Designing a minibinder against an XRE family transcriptional regulator

The target is an XRE family transcriptional regulator from Alphaproteobacteria, or possibly one domain of it. The binding site consists mainly of two loops and the helices beside them, which offer both exposed backbone and hydrophobic side chains.

Target sequence: MTESTQFVHLWSKTLTILAPPQVRMARAALGISVRQLAERSGVAESTILRFETGRGGILATNLDKVQTTLEEGGVIFISADGGGGPGVRLAK

Starting sequence of the 91-residue binder: EPLSILTFRNPDAGFTIEYEMPGSTVAKAKALLAEMSRNPDASYEEMLAMGRKHGLDVDGLSEEEWRRASSLDDRLQLVLNVIHRRWRAQQ

Co-folded model of the target and the binder:
Amino acid sequence: MTESTQFVHLWSKTLTILAPPQVRMARAALGISVRQLAERSGVAESTILRFETGRGGILATNLDKVQTTLEEGGVIFISADGGGGPGVRLAK
Amino acid sequence: EPLSILTFRNPDAGFTIEYEMPGSTVAKAKALLAEMSRNPDASYEEMLAMGRKHGLDVDGLSEEEWRRASSLDDRLQLVLNVIHRRWRAQQ
């Protein structure tokens, strides 16, 4: 069902504040390096590293590319709420 | 219209996001965020009304997402994300 797949992808992509530690958590969950994430997302390795370490900002479009790449790899991002900080889980 | 950059720093998370969008959209977004900052206890429906007042449709942010956000700064960032993504979708 192409419609159901498209629906899930669209709403999960648009609704999460993605923080630096979540990118590190997601990479660990997928077993990939910053270099591999850069290759897969099309975002420069240095940009990802600066974001992950809190040493610089990131364009919203580049953060979207990183998020999409990690979600396509099987990561579900969990937003911070009143009871806990941000996190990740695996889709399966 | 020439593109401008809105830079948002979320002090709770300690990182910066740069939103590239038209200067007119940046101006509207800044005005909306200023009004939201003056009204930190605004309900979801009040936030939607503030958006419309400033010429921005922010209903792409769900009430569940609004409620889940635990700080004003997180809510401001969610609203910016929706504004930026809506503009990009129109390109």

The binder's second strand hydrogen bonds to the target backbone at Ile58 and Ala60, while its third and fourth helices meet the target loop that runs from Lys13 to Ala19. All structures and binding effects here are computed, so treat them as plausible estimates rather than measurements. Each variant is compared with the parent sequence, meaning the best design so far, and a mutation is carried forward only where stated.

1. Arg85Ser leaves predicted binding about the same. In the binder's fourth helix, the arginine lies against target Thr14 and hydrogen bonds to the backbone of target Lys13 and Thr14. Serine makes no lasting contact, the pose shifts, and binder Glu65 loses touch with target Leu15. The hydrogen bonds look dispensable, although the shift complicates that reading.

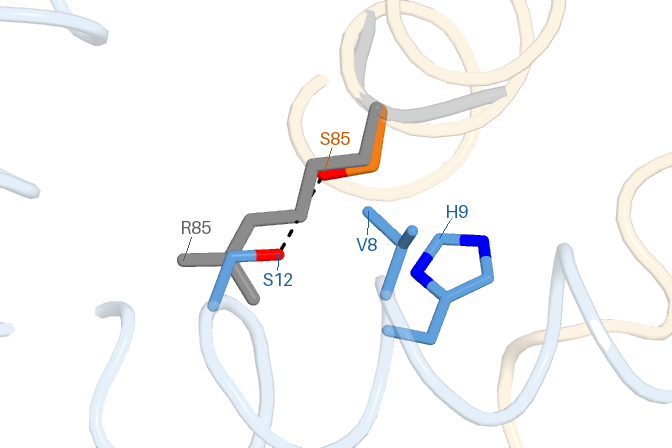
Arg85Ser, with the old binder overlaid on the new pose, the old side chain in gray, the new one in orange, and target Val8, His9 and Ser12 in blue. These views use one predicted model apiece and draw its polar contacts as dashes; only those that persist from model to model count as bonds in the text.

2. With Ser70Gly, predicted affinity is essentially unchanged. This binder loop serine only grazes target Asp81, and glycine has no consistent partner, so there is probably little to lose.

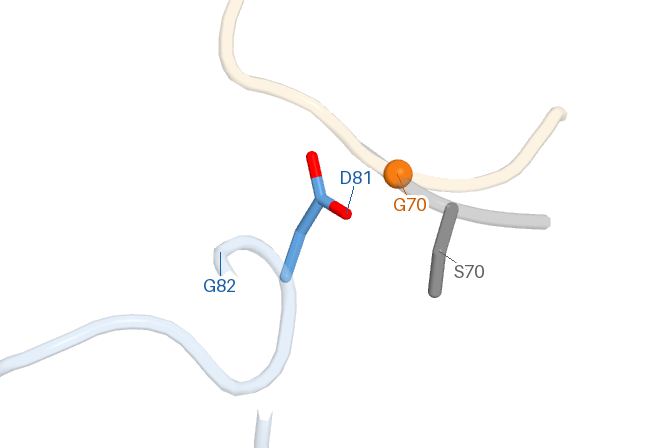
Ser70Gly, shown with target Asp81 and Gly82.

3. Asp74Ile makes no real difference to the modelled interaction. The aspartate, in the fourth helix, rests against target Ile17. A hydrophobic replacement might seem a better match, but the new isoleucine does not settle against the target.

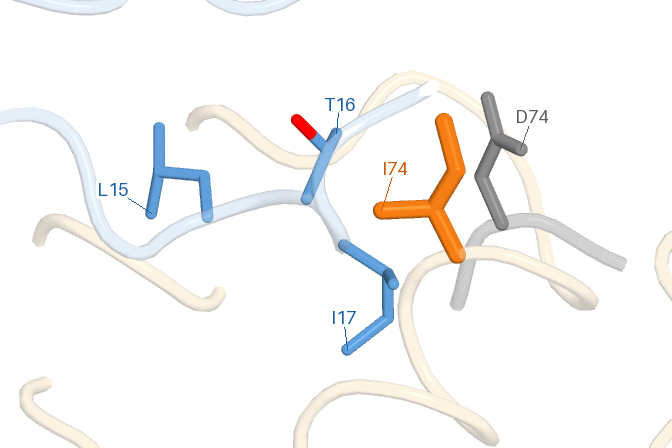
Asp74Ile, shown with target Leu15, Thr16 and Ile17.

4. Arg85Lys gives much the same predicted binding. Lysine keeps the positive charge but exchanges the hydrogen bonds to target Lys13 and Thr14 for contact with target Leu15. Binder Phe15 also loses its contact with target Ala19, at no evident net cost.

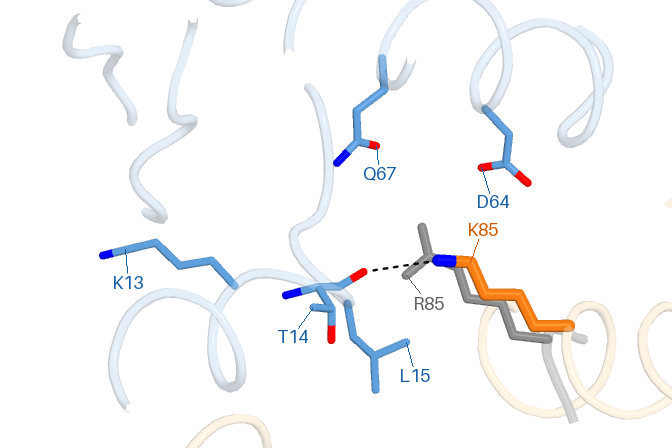
Arg85Lys with target Lys13, Thr14, Leu15, Asp64 and Gln67.

5. With Asn81Glu, predicted affinity increases. The asparagine in the fourth helix only brushes target Thr16 and Ile17, whereas the longer glutamate lies against target Leu15 and Ile17. Meanwhile, binder Asp74 loses its contact with target Ile17. Extra packing is a tempting explanation, but the new carboxylate also sits near target Asp64, where like charges should repel, so the contacts leave the cause uncertain. Asn81Glu joins the parent sequence.

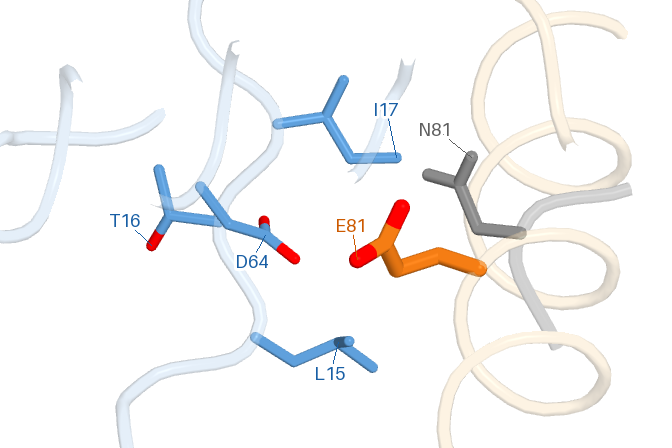
Asn81Glu with target Leu15, Thr16, Ile17 and Asp64.

6. His84Ser has little effect on predicted binding. The histidine, also in the fourth helix, is only marginally in reach of target Ala60 and Thr61. Serine gives up that fleeting contact, which apparently contributes little.

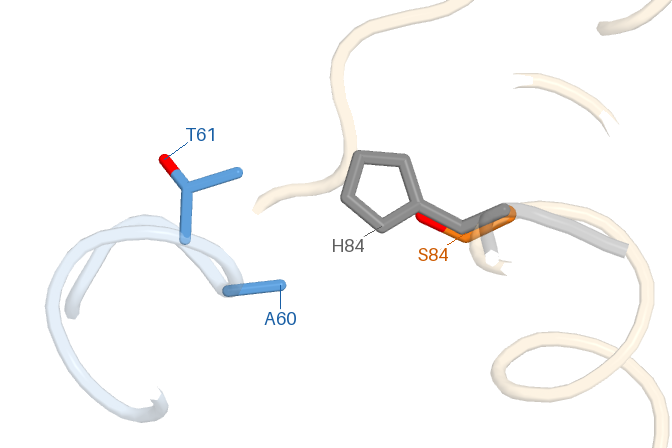
His84Ser, shown with target Ala60 and Thr61.

7. After Arg86Val, the modelled interaction is about as strong as before. This fourth-helix arginine skims target Trp11, and valine makes no stable contact. Arginine can stack favorably on an aromatic ring, but nothing suggests that the binder relies on it here.

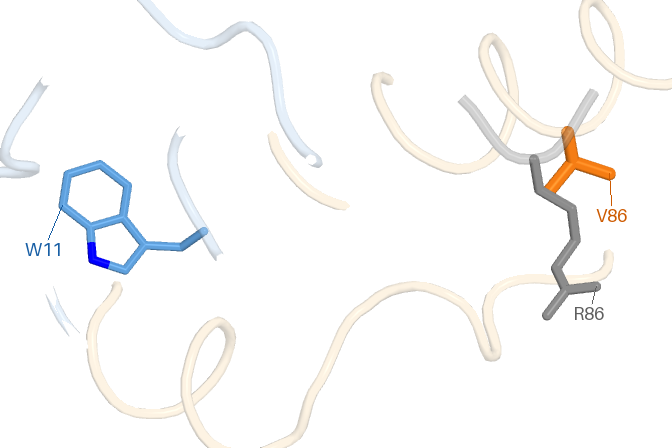
Arg86Val, shown with target Trp11.

8. Trp87Tyr leaves predicted affinity where it is. Neither aromatic side chain engages the target from this fourth-helix position. Elsewhere, target Ile17 gains contact with binder Phe15 and loses it with binder Glu81.

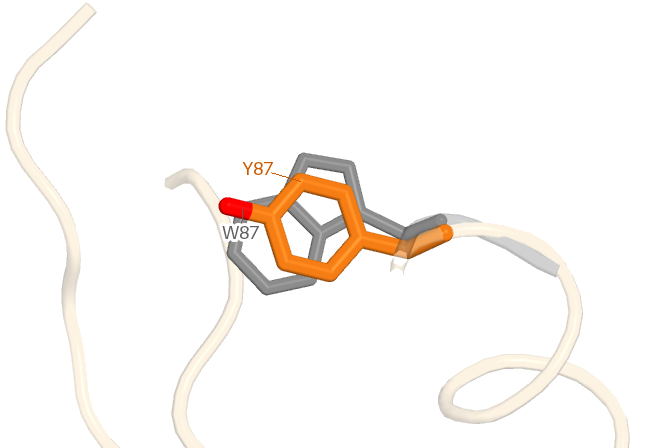
Trp87Tyr, with no target residue near enough to draw.

9. With Glu81Asp, predicted binding holds steady. The shorter side chain gives up glutamate's packing against target Leu15 and Ile17 and only grazes Leu15 and Thr16. Binder Asp74 and Leu78 pick up contacts with target Ile17 and Thr16, respectively, while binder Ile17 loses target Leu63. Since both acids perform alike, glutamate's advantage over asparagine may owe more to charge than to reach, though no contact shows why. The parent sequence keeps Glu81.

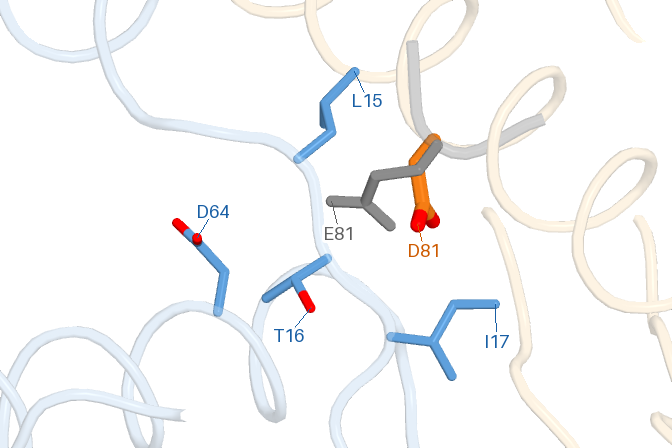
Glu81Asp with target Leu15, Thr16, Ile17 and Asp64.

10. Glu18Met makes the modelled interaction stronger. In the second strand, either residue forms backbone hydrogen bonds with target Ile58 and Ala60. Glutamate otherwise leans only on target Leu59, while methionine extends along Gly57, Ile58 and Leu59. A flexible, nonpolar side chain probably covers this hydrophobic stretch better and avoids the cost of drawing a charge partly out of water. Glu18Met is carried forward alongside Asn81Glu.

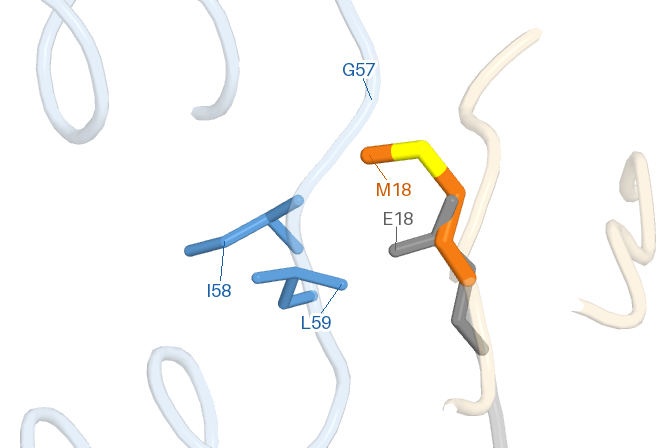
Glu18Met with target Gly57, Ile58 and Leu59.

11. With Phe15Asn, predicted binding is much stronger. The phenylalanine, in the second strand, sits against target Ala19, Pro20 and Phe51. Asparagine keeps the Pro20 and Phe51 contacts and adds a hydrogen bond to the backbone of target Leu18. The likely lesson is that this hydrophobic-looking spot includes a polar backbone group, which an amide can satisfy and a phenyl ring cannot. Other changes may contribute: binder Asp74 regains target Ile17 and binder Arg85 gains a hydrogen bond to the target Lys13 backbone, though binder Ile17 loses target Leu63. Phe15Asn enters the parent sequence.

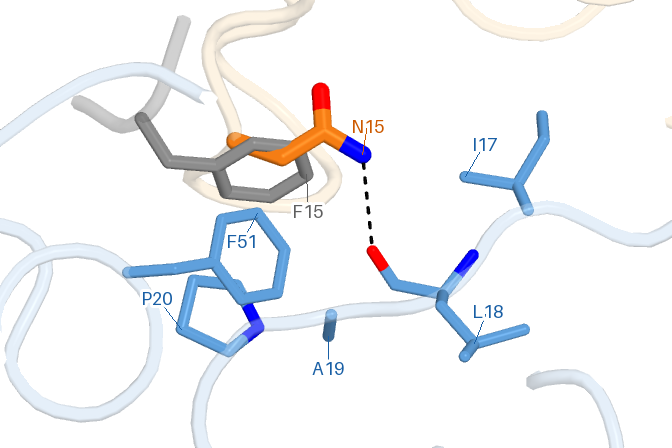
Phe15Asn with target Ile17, Leu18, Ala19, Pro20 and Phe51.

12. Arg85Val produces no clear change in predicted affinity. In this parent sequence, the arginine touches target Leu15 and hydrogen bonds to the backbone of target Lys13, but also sits near that lysine's positive charge. Valine has none of these interactions, so favorable and unfavorable effects may cancel, or all may be minor.

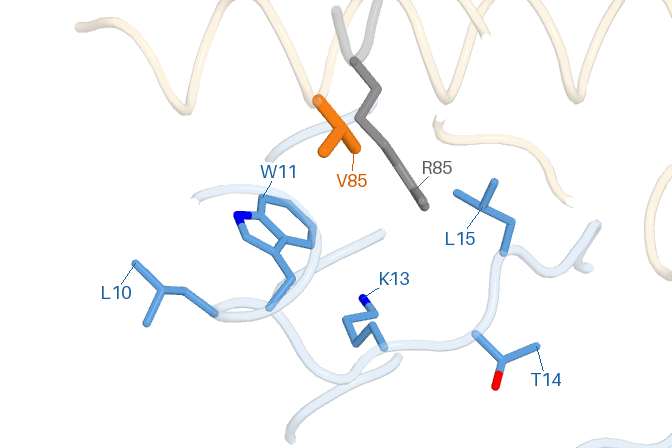
Arg85Val with target Leu10, Trp11, Lys13, Thr14 and Leu15.

13. Tyr19Phe is neutral for predicted binding. Both rings rest on target Ala60 from the second strand, which suggests that the hydroxyl is unnecessary. The like-charge approaches of binder Glu81 to target Asp64 and binder Arg85 to target Lys13 disappear without apparent benefit.

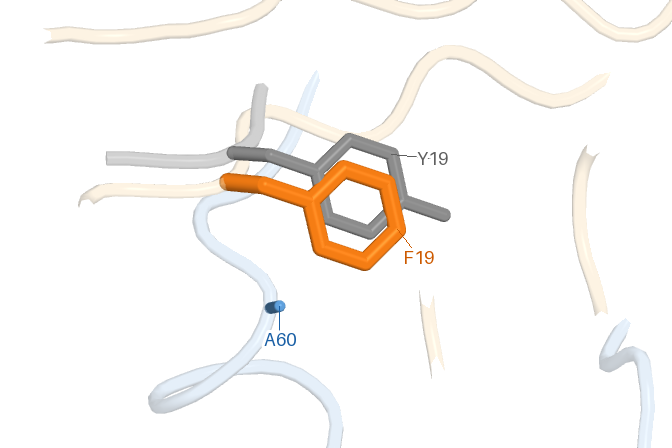
Tyr19Phe, shown with target Ala60.

14. With Ala89Glu, the modelled interaction keeps a similar strength. Near the end of the fourth helix, alanine hardly reaches target Trp11, while glutamate makes contact with target Leu10. The like-charge approaches at binder Glu81 and Arg85 vanish here too, but these changes seem to count for little.

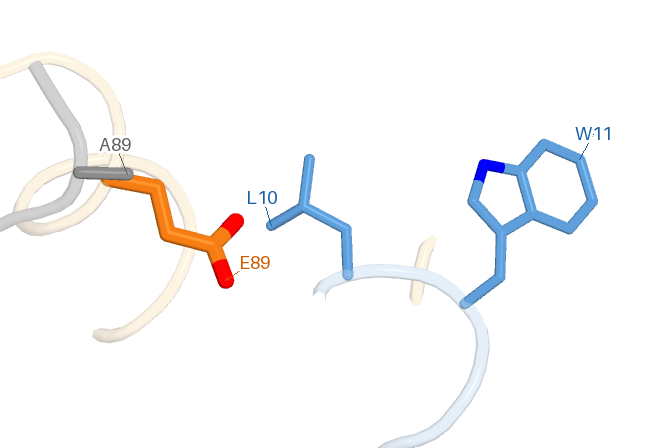
Ala89Glu, shown with target Leu10 and Trp11.

15. Thr16Ser does not appreciably alter predicted affinity. This second-strand residue loses its contact with target Gly57 but keeps the backbone hydrogen bond to target Ile58, which needs no methyl group. Among the accompanying adjustments, binder Ile17 reaches target Leu63, and binder Glu81 replaces Asp74 against target Ile17.

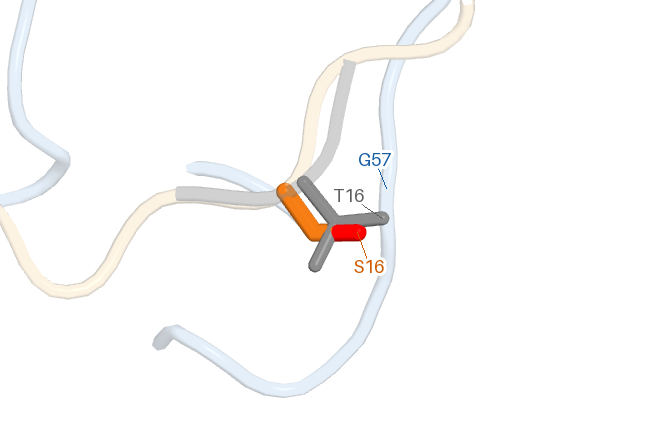
Thr16Ser, shown with target Gly57.

16. After Leu78Gly, predicted binding is about the same. The leucine in the fourth helix presses against target Leu15 and Ile17, which glycine scarcely reaches. Binder Leu61 and Val82 also lose target Leu15, and binder Asp74 loses target Ile17. However, binder Glu81 now meets both of those target residues and binder Ile17 meets target Leu63, which may compensate.

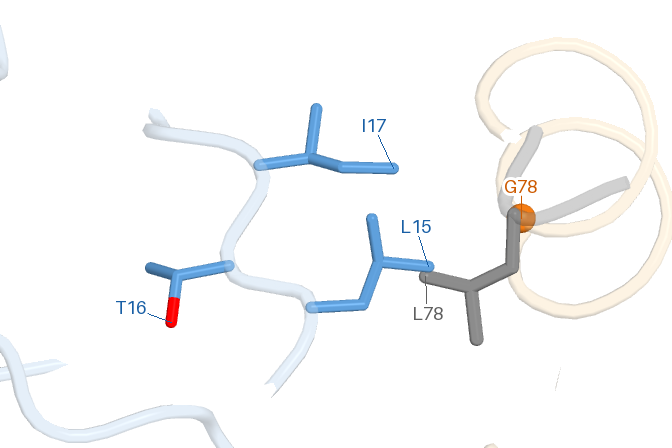
Leu78Gly with target Leu15, Thr16 and Ile17.

17. Gly60Phe leaves the modelled interaction roughly as strong as it is. The binder loop glycine has only a glancing contact with target Leu15, whereas phenylalanine lies against Trp11 and Leu15. Binder Arg85 and Arg86 also reach target Trp11, and binder Glu81 reaches target Leu15. The contacts do not explain why this added coverage brings no gain.

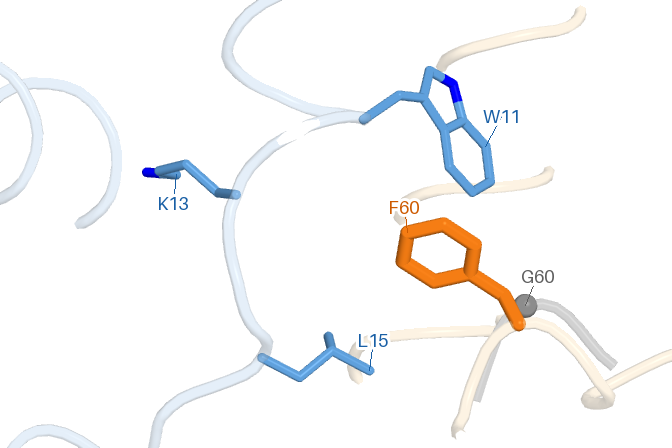
Gly60Phe with target Trp11, Lys13 and Leu15.

18. Arg85Lys, now in the updated parent sequence, gives no notable change in predicted affinity. Lysine keeps the contact with target Leu15, drops both the hydrogen bond and the like-charge approach to target Lys13, and forms a salt bridge with target Asp64. The two arrangements appear to be worth about the same.

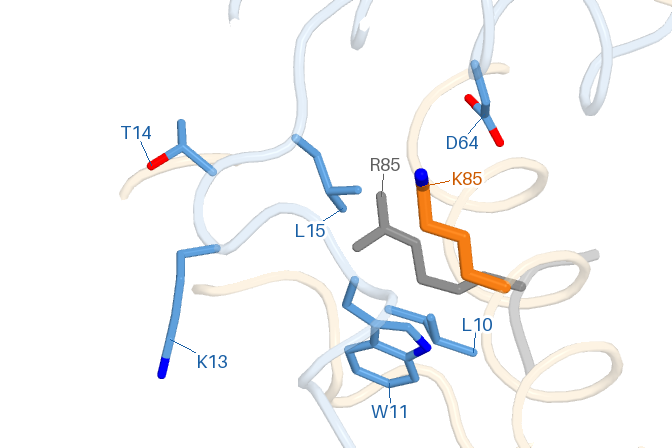
Arg85Lys with target Leu10, Trp11, Lys13, Thr14, Leu15 and Asp64.

19. With Arg68Met, predicted binding is essentially unchanged. The arginine in the third helix just brushes target Thr14, and methionine finds no regular partner, consistent with a position on the fringe of the interface.

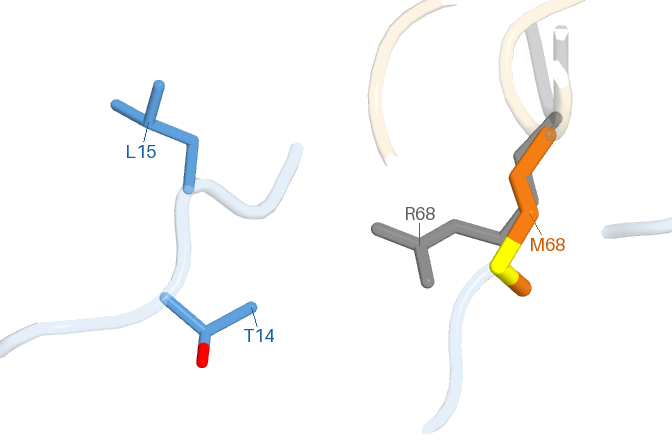
Arg68Met, shown with target Thr14 and Leu15.

The best design overall is Phe15Asn/Glu18Met/Asn81Glu. Its predicted binding is much stronger than that of the starting sequence, and its interface is modelled with confidence.

Final sequence: EPLSILTFRNPDAGNTIMYEMPGSTVAKAKALLAEMSRNPDASYEEMLAMGRKHGLDVDGLSEEEWRRASSLDDRLQLVLEVIHRRWRAQQ

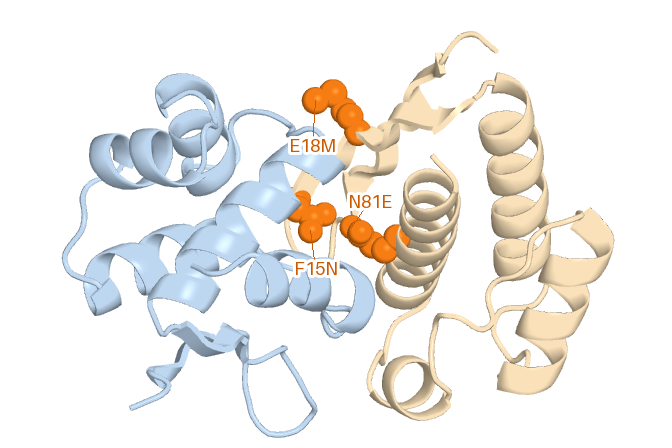
The final complex, with the target in pale blue, the binder in pale orange and the Phe15Asn/Glu18Met/Asn81Glu side chains as orange spheres.

So what does this target want from a binder? The predictions favor a strand whose residues 16 and 18 pair with the target backbone at Ile58 and Ala60. The clearest side-chain preference is at binder position 15, where asparagine can hydrogen bond to the target Leu18 backbone while staying against Pro20 and Phe51. Binder position 18 favors nonpolar methionine along target Gly57 to Leu59. Binder Ile17 and Tyr19 both rest on target Ala60, and phenylalanine at 19 or serine at 16 serves about equally well.

On the helical side, the predictions favor an acidic residue at binder position 81, with glutamate and aspartate comparable. Target Leu15 and Ile17 are covered by a group that includes binder Leu61, Glu65, Asp74, Gln77, Leu78 and Val82. The load seems to be shared, since even the Leu78 side chain can go. Binder Arg88 forms a salt bridge with target Asp64, though no variant tests its importance.

The choices to avoid, by these predictions, are phenylalanine at binder position 15, glutamate at 18 and asparagine at 81. There is little expected return from adding contacts around target Leu10 and Trp11, or from tuning binder position 85, where serine, valine and lysine each perform much like arginine.